Scientist: The target is a DUF7674 domain-containing protein: MADDDAMTPEELLGRLVRLFPDFAEYWNGPDNDERDSDGSFTLHGAFGEFSAYFCERYEELPAERVQALAWLLSECMADPDSDLDDAAASGFLENVAAERFHGDFERYLIGRPLEFYAQWGEGQGL

The starting binder is an antibody Fv: VH: EVQLQQSGAELVKPGASVKLSCKASGYTFDEDIMHWVKQRPGRGLEWIGRIMAFFESTKYNEKFKSKATLTVDKPSSTAYMQLSSLTSEDSAVYYCARVFYPVGDNFLYWGQGTTLTVSS VL: QAVVTQESALTTSPGETVTLTCRSSTGSKSDILYVNWVQEKPDHLFTGLIGGKSNRKPGVPARFSGSLIGNKAALTITGAQTEDEAIYFCALNVGLILVFGGGTKLTVL

Structure prediction before any mutation:
């Protein structure tokens, strides 16, 4: 049975900020153009901006929080037909896949997040 | 040394509720997931549900959705499972279990089990 | 939800090699990528043996090894010992849901 309350963009942002508190400054900074003029944003916009933060800060992130993010991705990608799945896959996993940390981050992933992410690996191996 | 220490055996009457506990040590409980599992002789192992401690978000096996309620107390690193409207079918050994994912590893750790007996 | 199938019982002898298998009903390789093998001994004593595809938990004897063959996970005991008599469960972690096989009773005579 699907969850009665699909995760909203605001709820997603809140979870990302709870995992990585200094993302709040990044999100509220002057360089974030994922917010519309009325302050609204999408699931994809939230993941997109977060992907930029993640790429910039990866070496400084605590392993336990990266692991918790991987679990959040598994929750987000539980329904492959959902907007949340598409945002997590295209807005985040695809955006971070070309980074030097690809192999290191891959080790945190299981299931569909891993299947999606691994196809973008350097050298195209498993 | 990951350790999951479960509460002691329970003897309860049909229709009552019981709250089982699982105290964790040796890892960062607040940023991890706790699973609960039921075992009856001849019935194998049944996954009841899990709680992601950081968000306190739960997911349940549909079979147990109206039976079990999972919670955590982060300051004490303790997970709880409340079982309601008990019947003889709820007599079992209950385990908490944790799957650890440090960079590439996903070992399954178990509590010692709590025996629940529901007697008329 | 996936159903996991294991042999119900196997018999071996000390020194022999025995292989236990674990299959997902979906046939999906992603279901078995992070299989966990768990040993249950009398008085409900559970011990994790293998995590991930083939990672042996520290302290587990080297005679235990895990592998993946197509849509099956396999636990091989090379040189079985009488103390290996137990029930062996495989567990899949799919989308943060644990799915267990029915368990294989291994008898070592």
């Amino acid at each position: 049975m699907a969850d009665d309350d699909a995760m909203t963009p605001e709820e997603l942002l809140g979870r990302l900020v709870r995992l990585f508190p200094d993302f709040a400054e990044y999100w509220n900074g002057p360089d974030n153009d994922e917010r519309d003029s009325d302050g609204s944003f999408t699931l994809h916009g939230a993941f997109g901006e977060f992907s930029a933060y993640f790429c910039e800060r990866y070496e400084e992130l605590p392993a336990e929080r990266v692991q918790a993010l991987a679990w959040l991705l598994s929750e987000c990608m539980a329904d492959p037909d959902s907007d949340l799945d598409d945002a997590a896959a295209s807005g985040f996993l695809e955006n971070v896949a070309a980074e030097r940390f690809h192999g290191d981050f891959e080790r945190y992933l299981i299931g569909r997040p891993l299947e999606f992410y691994a196809q973008w690996g350097e050298g195209q191996g498993l | 040394e990951v350790q999951l220490q479960q509460s002691g055996a329970e003897l309860v009457k049909p229709g009552a509720s019981v709250k089982l506990s699982c105290k964790a040590s040796g890892y960062t409980f607040d940023e991890d997931i706790m699973h609960w599992v039921k075992q009856r002789p001849g019935r194998g192992l049944e996954w009841i549900g899990r709680i992601m401690a950081f968000f306190e978000s739960t997911k349940y096996n549909e079979k147990f959705k109206s039976k079990a309620t999972l919670t955590v107390d982060k300051p004490s690193s303790t997970a709880y499972m409340q079982l309601s409207s008990l019947t003889s079918e709820d007599s079992a050994v209950y385990y908490c279990a944790r799957v650890f994912y440090p960079v590439g590893d996903n070992f399954l750790y178990w509590g010692q089990g709590t025996t629940l007996t529901v007697s008329s | 939800q996936a159903v996991v199938t294991q042999e119900s019982a196997l018999t071996t002898s000390p020194g022999e090699t025995v292989t236990l298998t674990c299959r997902s009903s979906t046939g999906s390789k992603s279901d078995i990528l992070y299989v966990n093998w768990v040993q249950e001994k009398p008085d409900h004593l559970f011990t994790g043996l293998i995590g991930g595809k083939s990672n042996r938990k520290p302290g587990v004897p080297a005679r235990f090894s895990g592998s993946l063959i197509g849509n099956k996970a396999a636990l091989t005991i090379t040189g079985a010992q009488t103390e290996d008599e137990a029930i062996y469960f495989c567990a899949l972690n799919v989308g943060l849901i644990l799915v267990f096989g029915g368990g294989t009773k291994l008898t070592v005579l």

Where do they meet?

Colleague: On a mostly helical surface. The VH loops cover the target's Arg15, Arg18, Leu19, Trp71 and Glu75 and reach Arg107, while VL meets Trp71, Ser74, Ile110 and Glu115. Binder residues are labelled VH or VL, unlabelled ones are the target's, and numbering runs sequentially along each chain. Every structure and binding effect here is computed rather than measured.

Scientist: Does VH Phe54Asp with VH Ser57Gln favour binding or disfavour it?

Colleague: It is predicted to disfavour it strongly. In the parent, VH Phe54 lies against Arg18 and Leu19, and VH Ser57 hydrogen-bonds to Glu75. The mutant has no reliable placement on the target, and either mutation could be responsible.

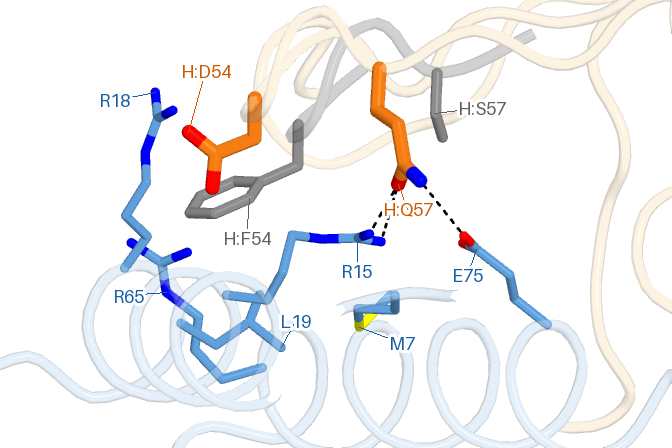
VH Phe54Asp and VH Ser57Gln near Arg18, Leu19 and Glu75, with old side chains gray, new ones orange and target residues blue. Each close-up shows one of several predicted models, with close polar atoms joined by dashes; the text follows the consensus of the predictions, so the two can differ.

Scientist: How would you classify VL Ser30Ile?

Colleague: As affinity-enhancing in the prediction, so it becomes the parent. This CDR-L1 position gives up a hydrogen bond to Glu115 but still touches it, and now reaches Gly111 and Leu114. VH Phe55 also gains Leu72. The added nonpolar contact probably outweighs the lost bond.

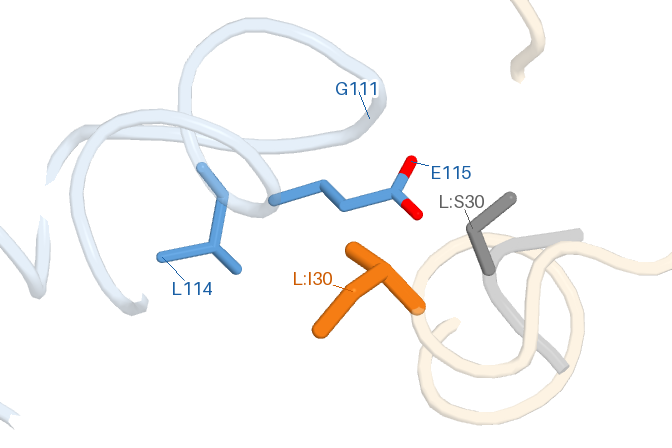
VL Ser30Ile beside Gly111, Leu114 and Glu115.

Scientist: How would binding shift with VH Phe55Leu?

Colleague: It is expected to weaken sharply. Leucine keeps Arg18, Leu19 and Leu72 but loses Arg15, perhaps because it lacks the ring's reach. The salt bridge from VH Glu31 to Arg65 also goes, as does the contact of VL Asn93 with Ile110.

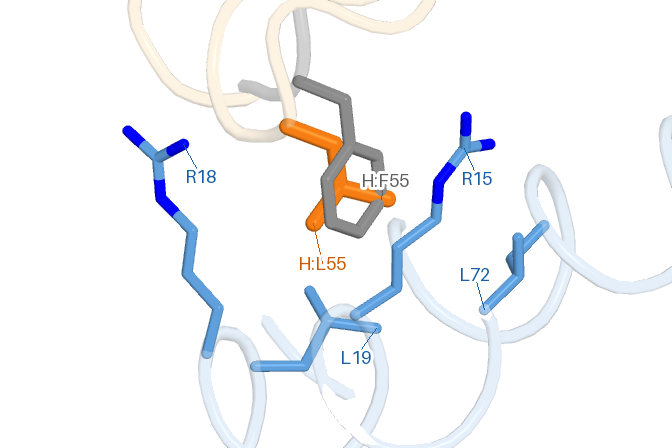
VH Phe55Leu among Arg15, Arg18, Leu19 and Leu72.

Scientist: Does pairing VH Asp32Phe with VL Leu96Phe favour binding?

Colleague: It heavily disfavours predicted binding. VH Asp32 only grazes Trp71, while VL Leu96 rests on Trp71 and Ser74. Two new rings may crowd the tryptophan, but the mutant gives no trustworthy complex to confirm that.

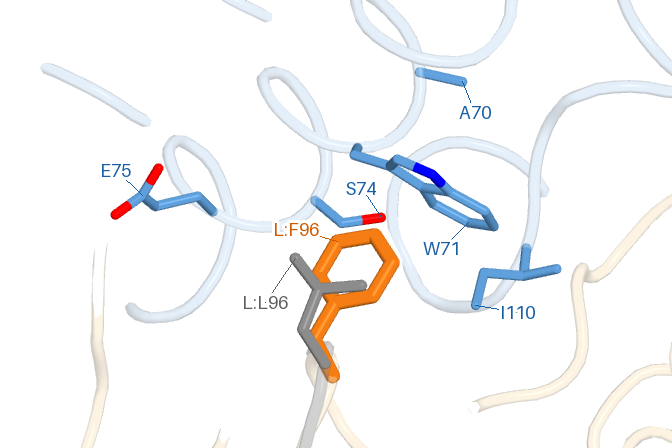
VL Leu96Phe, laid onto the parent's pose, near Trp71 and Ser74.

Scientist: Where would you class VH Tyr101Phe with VH Val103Lys?

Colleague: As enhancing computed affinity, and both are carried forward. VH Val103 touches just Arg107, whereas VH Lys103 forms a salt bridge with Asp104, makes a backbone hydrogen bond with Arg107, and lies along Arg107 and Tyr108. VH Phe101 meets Gln67 in place of the tyrosine's Trp71 and Ile110, and VL Ile30 slips off Glu115. The new charge pair is a plausible cause, but neither mutation is tested alone.

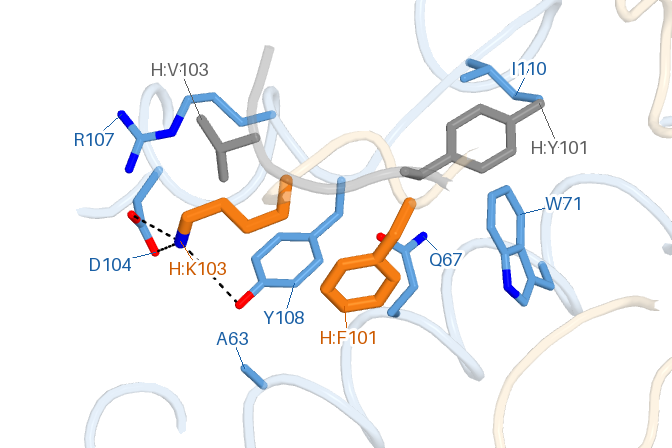
VH Tyr101Phe and VH Val103Lys with Gln67, Trp71, Asp104, Arg107 and Tyr108.

Scientist: What happens to binding with VH Asp32Val and VH Arg50Tyr?

Colleague: It is predicted to stay about level, so the parent stands. VH Tyr50 replaces the salt bridge to Glu75 with a hydrogen bond, and VH Val32 makes no lasting contact. VH Glu31 loses its Arg65 salt bridge but gains Gln67 and a backbone hydrogen bond to Trp71. These exchanges may roughly cancel.

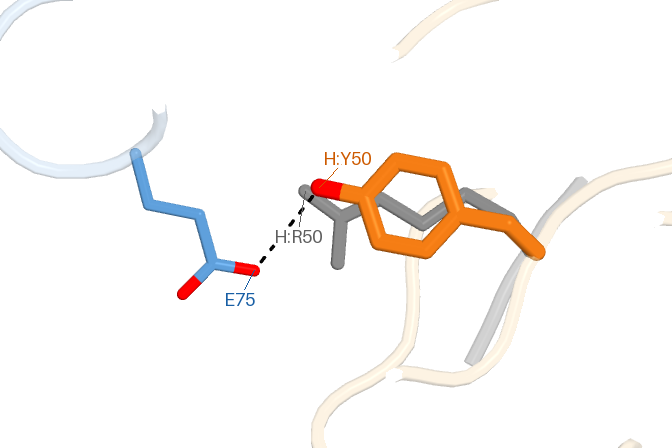
VH Arg50Tyr beside Glu75.

Scientist: Do VH Phe54Glu and VH Lys103Asp together favour binding or disfavour it?

Colleague: They greatly disfavour it in the prediction, leaving no dependable bound structure. The parent's VH Phe54 contacts Arg18, Leu19 and Arg65, and VH Lys103 pairs with Asp104. One new acid would sit by nonpolar Leu19 and the other would face a like charge, so either could hurt.

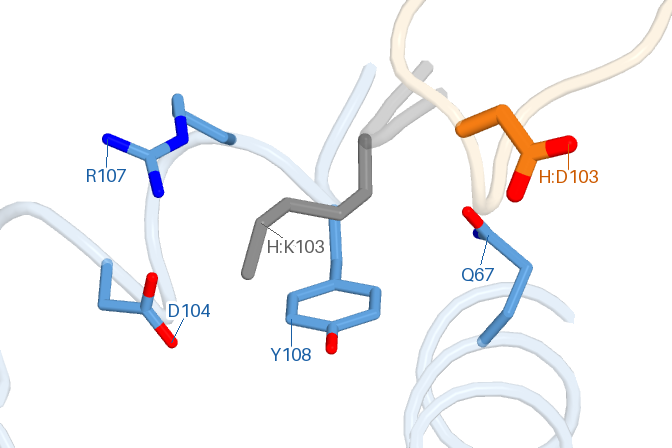
VH Lys103Asp, overlaid on the parent's pose, near Asp104, Arg107 and Tyr108.

Scientist: Is VL Asn93Asp affinity-enhancing, affinity-reducing or neutral?

Colleague: Affinity-reducing, as modelled. Aspartate settles against Ile110, which asparagine only brushes, and VL Ile30 regains Glu115. Those gains do not explain the decline, though holding a charge against a hydrophobic side chain may be costly.

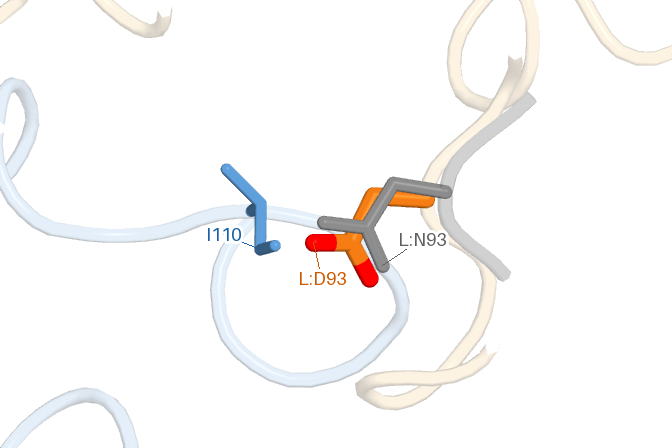
VL Asn93Asp next to Ile110.

Scientist: How would binding move with VH Phe101Asp?

Colleague: The prediction is that it weakens. The ring rests on Gln67, which the short acid scarcely reaches. VH Gly104 gains a backbone hydrogen bond to Arg107, and CDR-L1 adds contacts with Leu114 and Glu115, but these apparently cannot replace the ring.

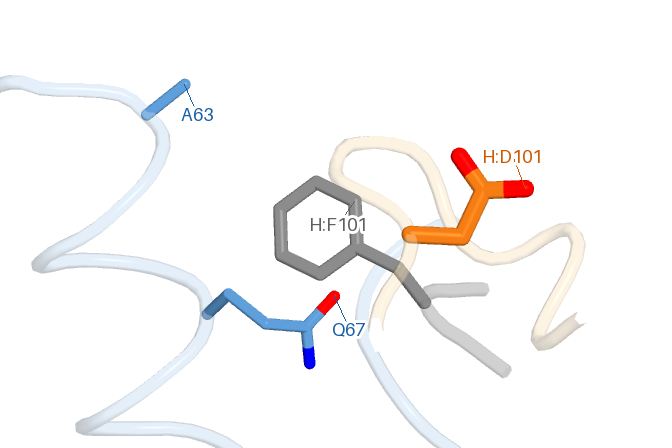
VH Phe101Asp near Ala63 and Gln67.

Scientist: Is binding favoured or disfavoured by VH Phe55Tyr?

Colleague: Strongly disfavoured, by the computation. Tyrosine keeps Arg15, Arg18 and Leu19 and even hydrogen-bonds to the Arg15 backbone. Yet it loses Leu72, and VH Met52 comes off Glu75. Accommodating the hydroxyl probably shifts a closely fitted ring, so an extra hydrogen bond need not be a net gain.

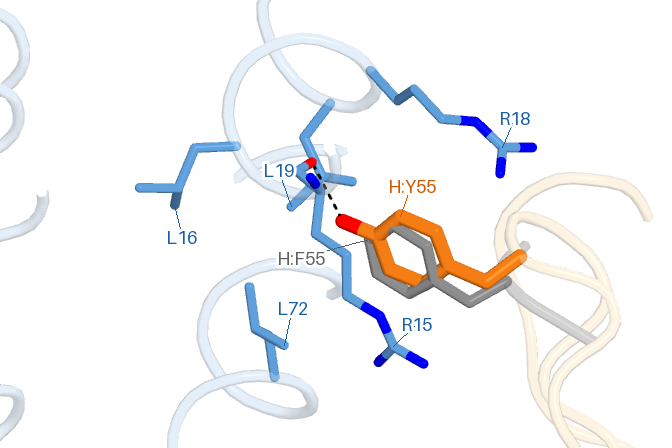
VH Phe55Tyr among Arg15, Arg18, Leu19 and Leu72.

Scientist: Which class does VL Asn93Lys fall into?

Colleague: It markedly reduces predicted affinity. Asparagine sits at the edge of Ile110, and with lysine the complex cannot be placed with confidence. Since both charges fare worse here, I infer that this spot prefers a neutral residue. Lysine's length may add crowding.

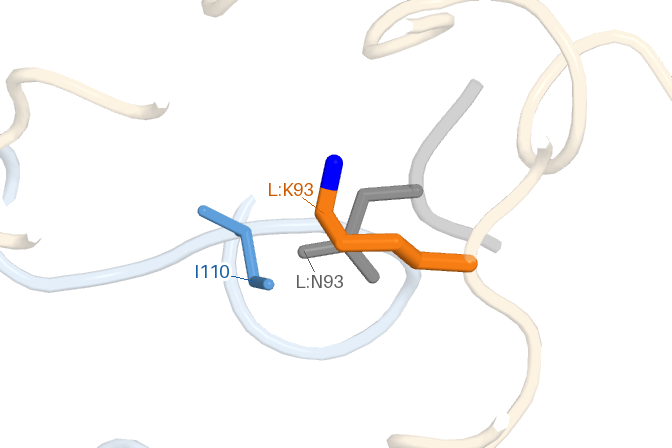
VL Asn93Lys next to Ile110.

Scientist: How would binding shift if the binder took on VH Arg50Phe?

Colleague: It is expected to weaken. The salt bridge to Glu75 disappears, and phenylalanine finds no stable partner. VH Ser57 also loses its bond to Glu75, and VH Phe55 loses Leu72. Tyrosine is tolerated here in the earlier double mutant, which suggests that donating a hydrogen bond to Glu75 matters.

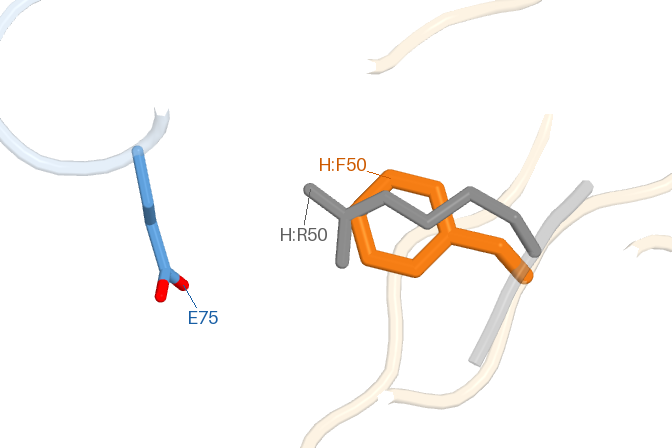
VH Arg50Phe beside Glu75.

Scientist: Does VH Ser57Tyr favour binding or disfavour it?

Colleague: It severely disfavours modelled binding. Serine hydrogen-bonds to Glu75, while the mutant yields no convincing arrangement on the target. Tyrosine also has a hydroxyl, but carries it much farther out, on a ring that may not fit.

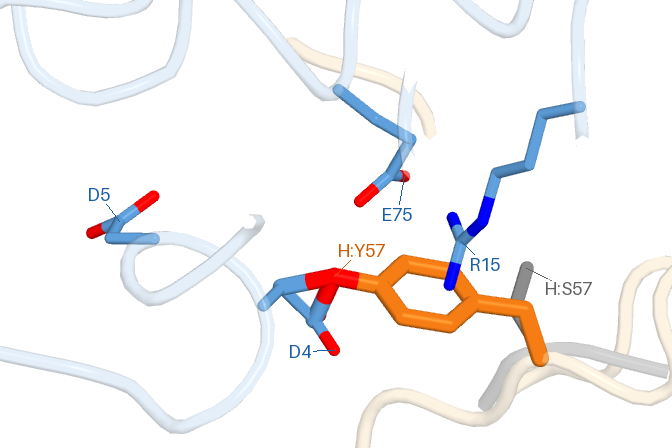
VH Ser57Tyr with Asp4, Asp5, Arg15 and Glu75.

Scientist: And how would you classify VH Ser57Ala?

Colleague: As affinity-reducing in the prediction. Without the hydroxyl, the hydrogen bond goes and Glu75 is almost out of reach. Glu75 also loses its salt bridge with VH Arg50 and its contact with VH Met52, so serine seems to hold this whole cluster together.

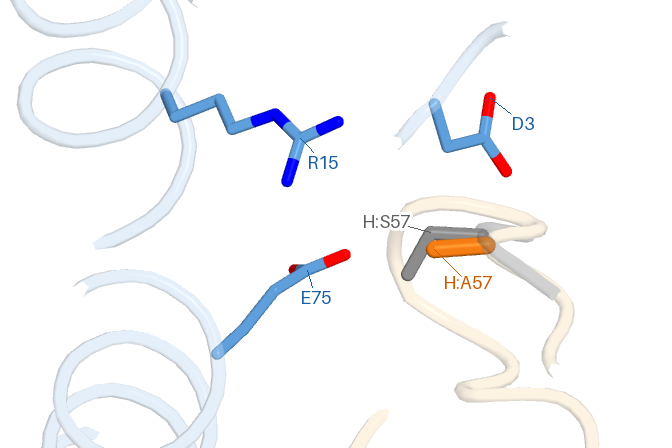
VH Ser57Ala with Asp3, Arg15 and Glu75.

Scientist: What would VH Ile33Asp with VH Phe55Glu do to binding?

Colleague: It is predicted to weaken greatly, with no reliable complex. In the parent, VH Ile33 leans on Trp71 and VH Phe55 spans Arg15, Arg18, Leu19 and Leu72. Acids probably suit these surfaces poorly despite the arginines, although the two effects cannot be separated.

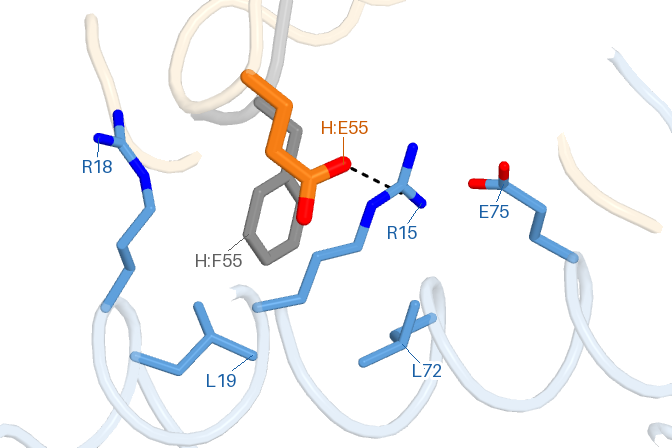
VH Phe55Glu among Arg15, Arg18, Leu19 and Leu72.

Scientist: Does VH Pro102Leu favour binding or disfavour it?

Colleague: It favours predicted binding, and this mutant becomes the parent. Proline touches Ile110, whereas leucine lies against Ala63 and Gln67. Around it, VH Phe101 gains Tyr108, and the backbones of VH Lys103 and VH Gly104 hydrogen-bond to Gln67 and Arg107 respectively, though VH Glu31 leaves Glu64. Removing proline's constraint may let CDR-H3 settle more closely.

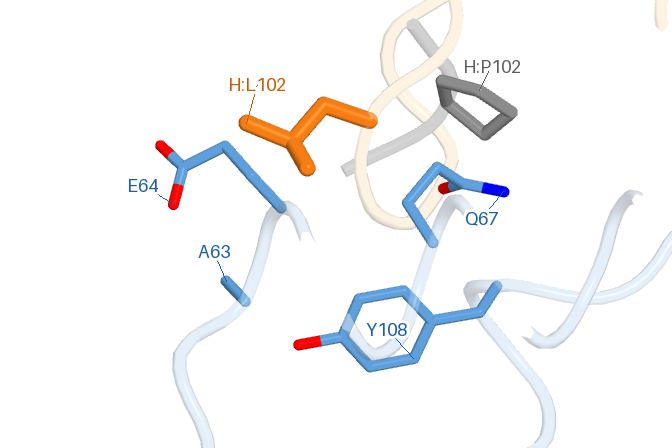
VH Pro102Leu near Ala63, Gln67 and Tyr108, with the old binder laid onto the new pose.

Scientist: How would binding respond to VH Phe54Ile?

Colleague: It is expected to change little, so the parent is kept. Isoleucine still touches Arg18 but gives up Leu19, Arg65 and the backbone hydrogen bond to Arg18. The contacts do not explain why that costs so little.

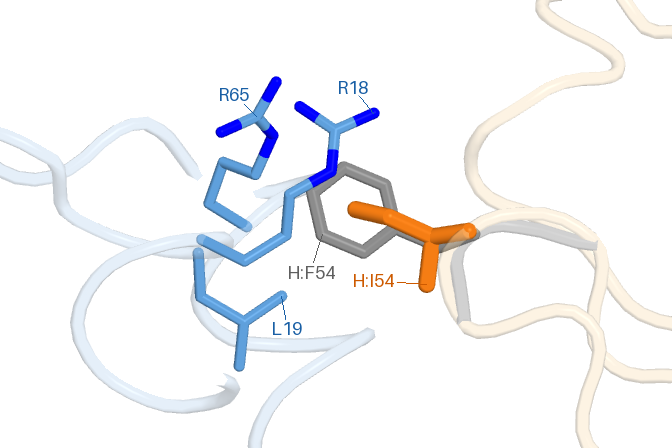
VH Phe54Ile with Arg18, Leu19 and Arg65.

Scientist: Which design comes out best overall?

Colleague: The one carrying VL Ser30Ile, VH Tyr101Phe, VH Pro102Leu and VH Val103Lys. It is predicted to bind far better than the start, with a confidently modelled interface.

Its sequence is: VH: EVQLQQSGAELVKPGASVKLSCKASGYTFDEDIMHWVKQRPGRGLEWIGRIMAFFESTKYNEKFKSKATLTVDKPSSTAYMQLSSLTSEDSAVYYCARVFFLKGDNFLYWGQGTTLTVSS VL: QAVVTQESALTTSPGETVTLTCRSSTGSKIDILYVNWVQEKPDHLFTGLIGGKSNRKPGVPARFSGSLIGNKAALTITGAQTEDEAIYFCALNVGLILVFGGGTKLTVL

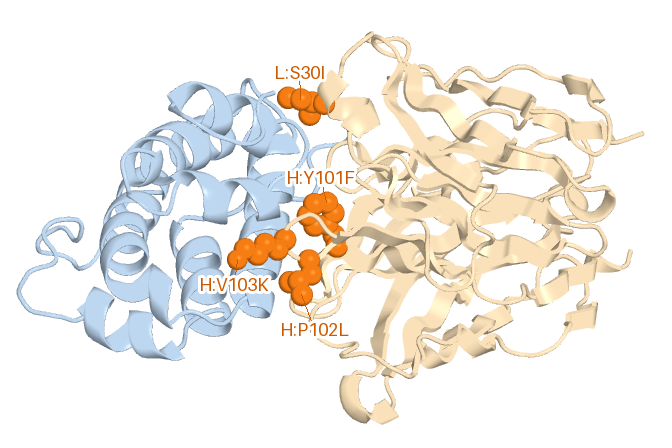
The whole final complex, with the target pale blue, the binder pale orange and side chains that differ from the start as orange spheres.

Scientist: So what does this target want from a binder?

Colleague: The predictions favour preserving the CDR-H2 contacts. That means phenylalanine at VH 55, spanning Arg15, Arg18, Leu19 and Leu72, and a hydrophobic residue at VH 54, aromatic or not. Glu75 is best served by serine at VH 57 and a hydrogen-bond donor such as arginine at VH 50. Trp71 stays covered by nonpolar VH Ile33, VH Met52 and VL Leu96, though none is tested alone.

In CDR-H3 they favour a ring at VH 101, leucine at VH 102 and, on the evidence of paired mutations, lysine at VH 103 facing Asp104. Isoleucine at VL 30 suits the patch around Leu114.

They argue against acids in place of the hydrophobic contacts, either charge at VL 93, bulk at VH 57, and even close substitutes such as leucine or tyrosine at VH 55.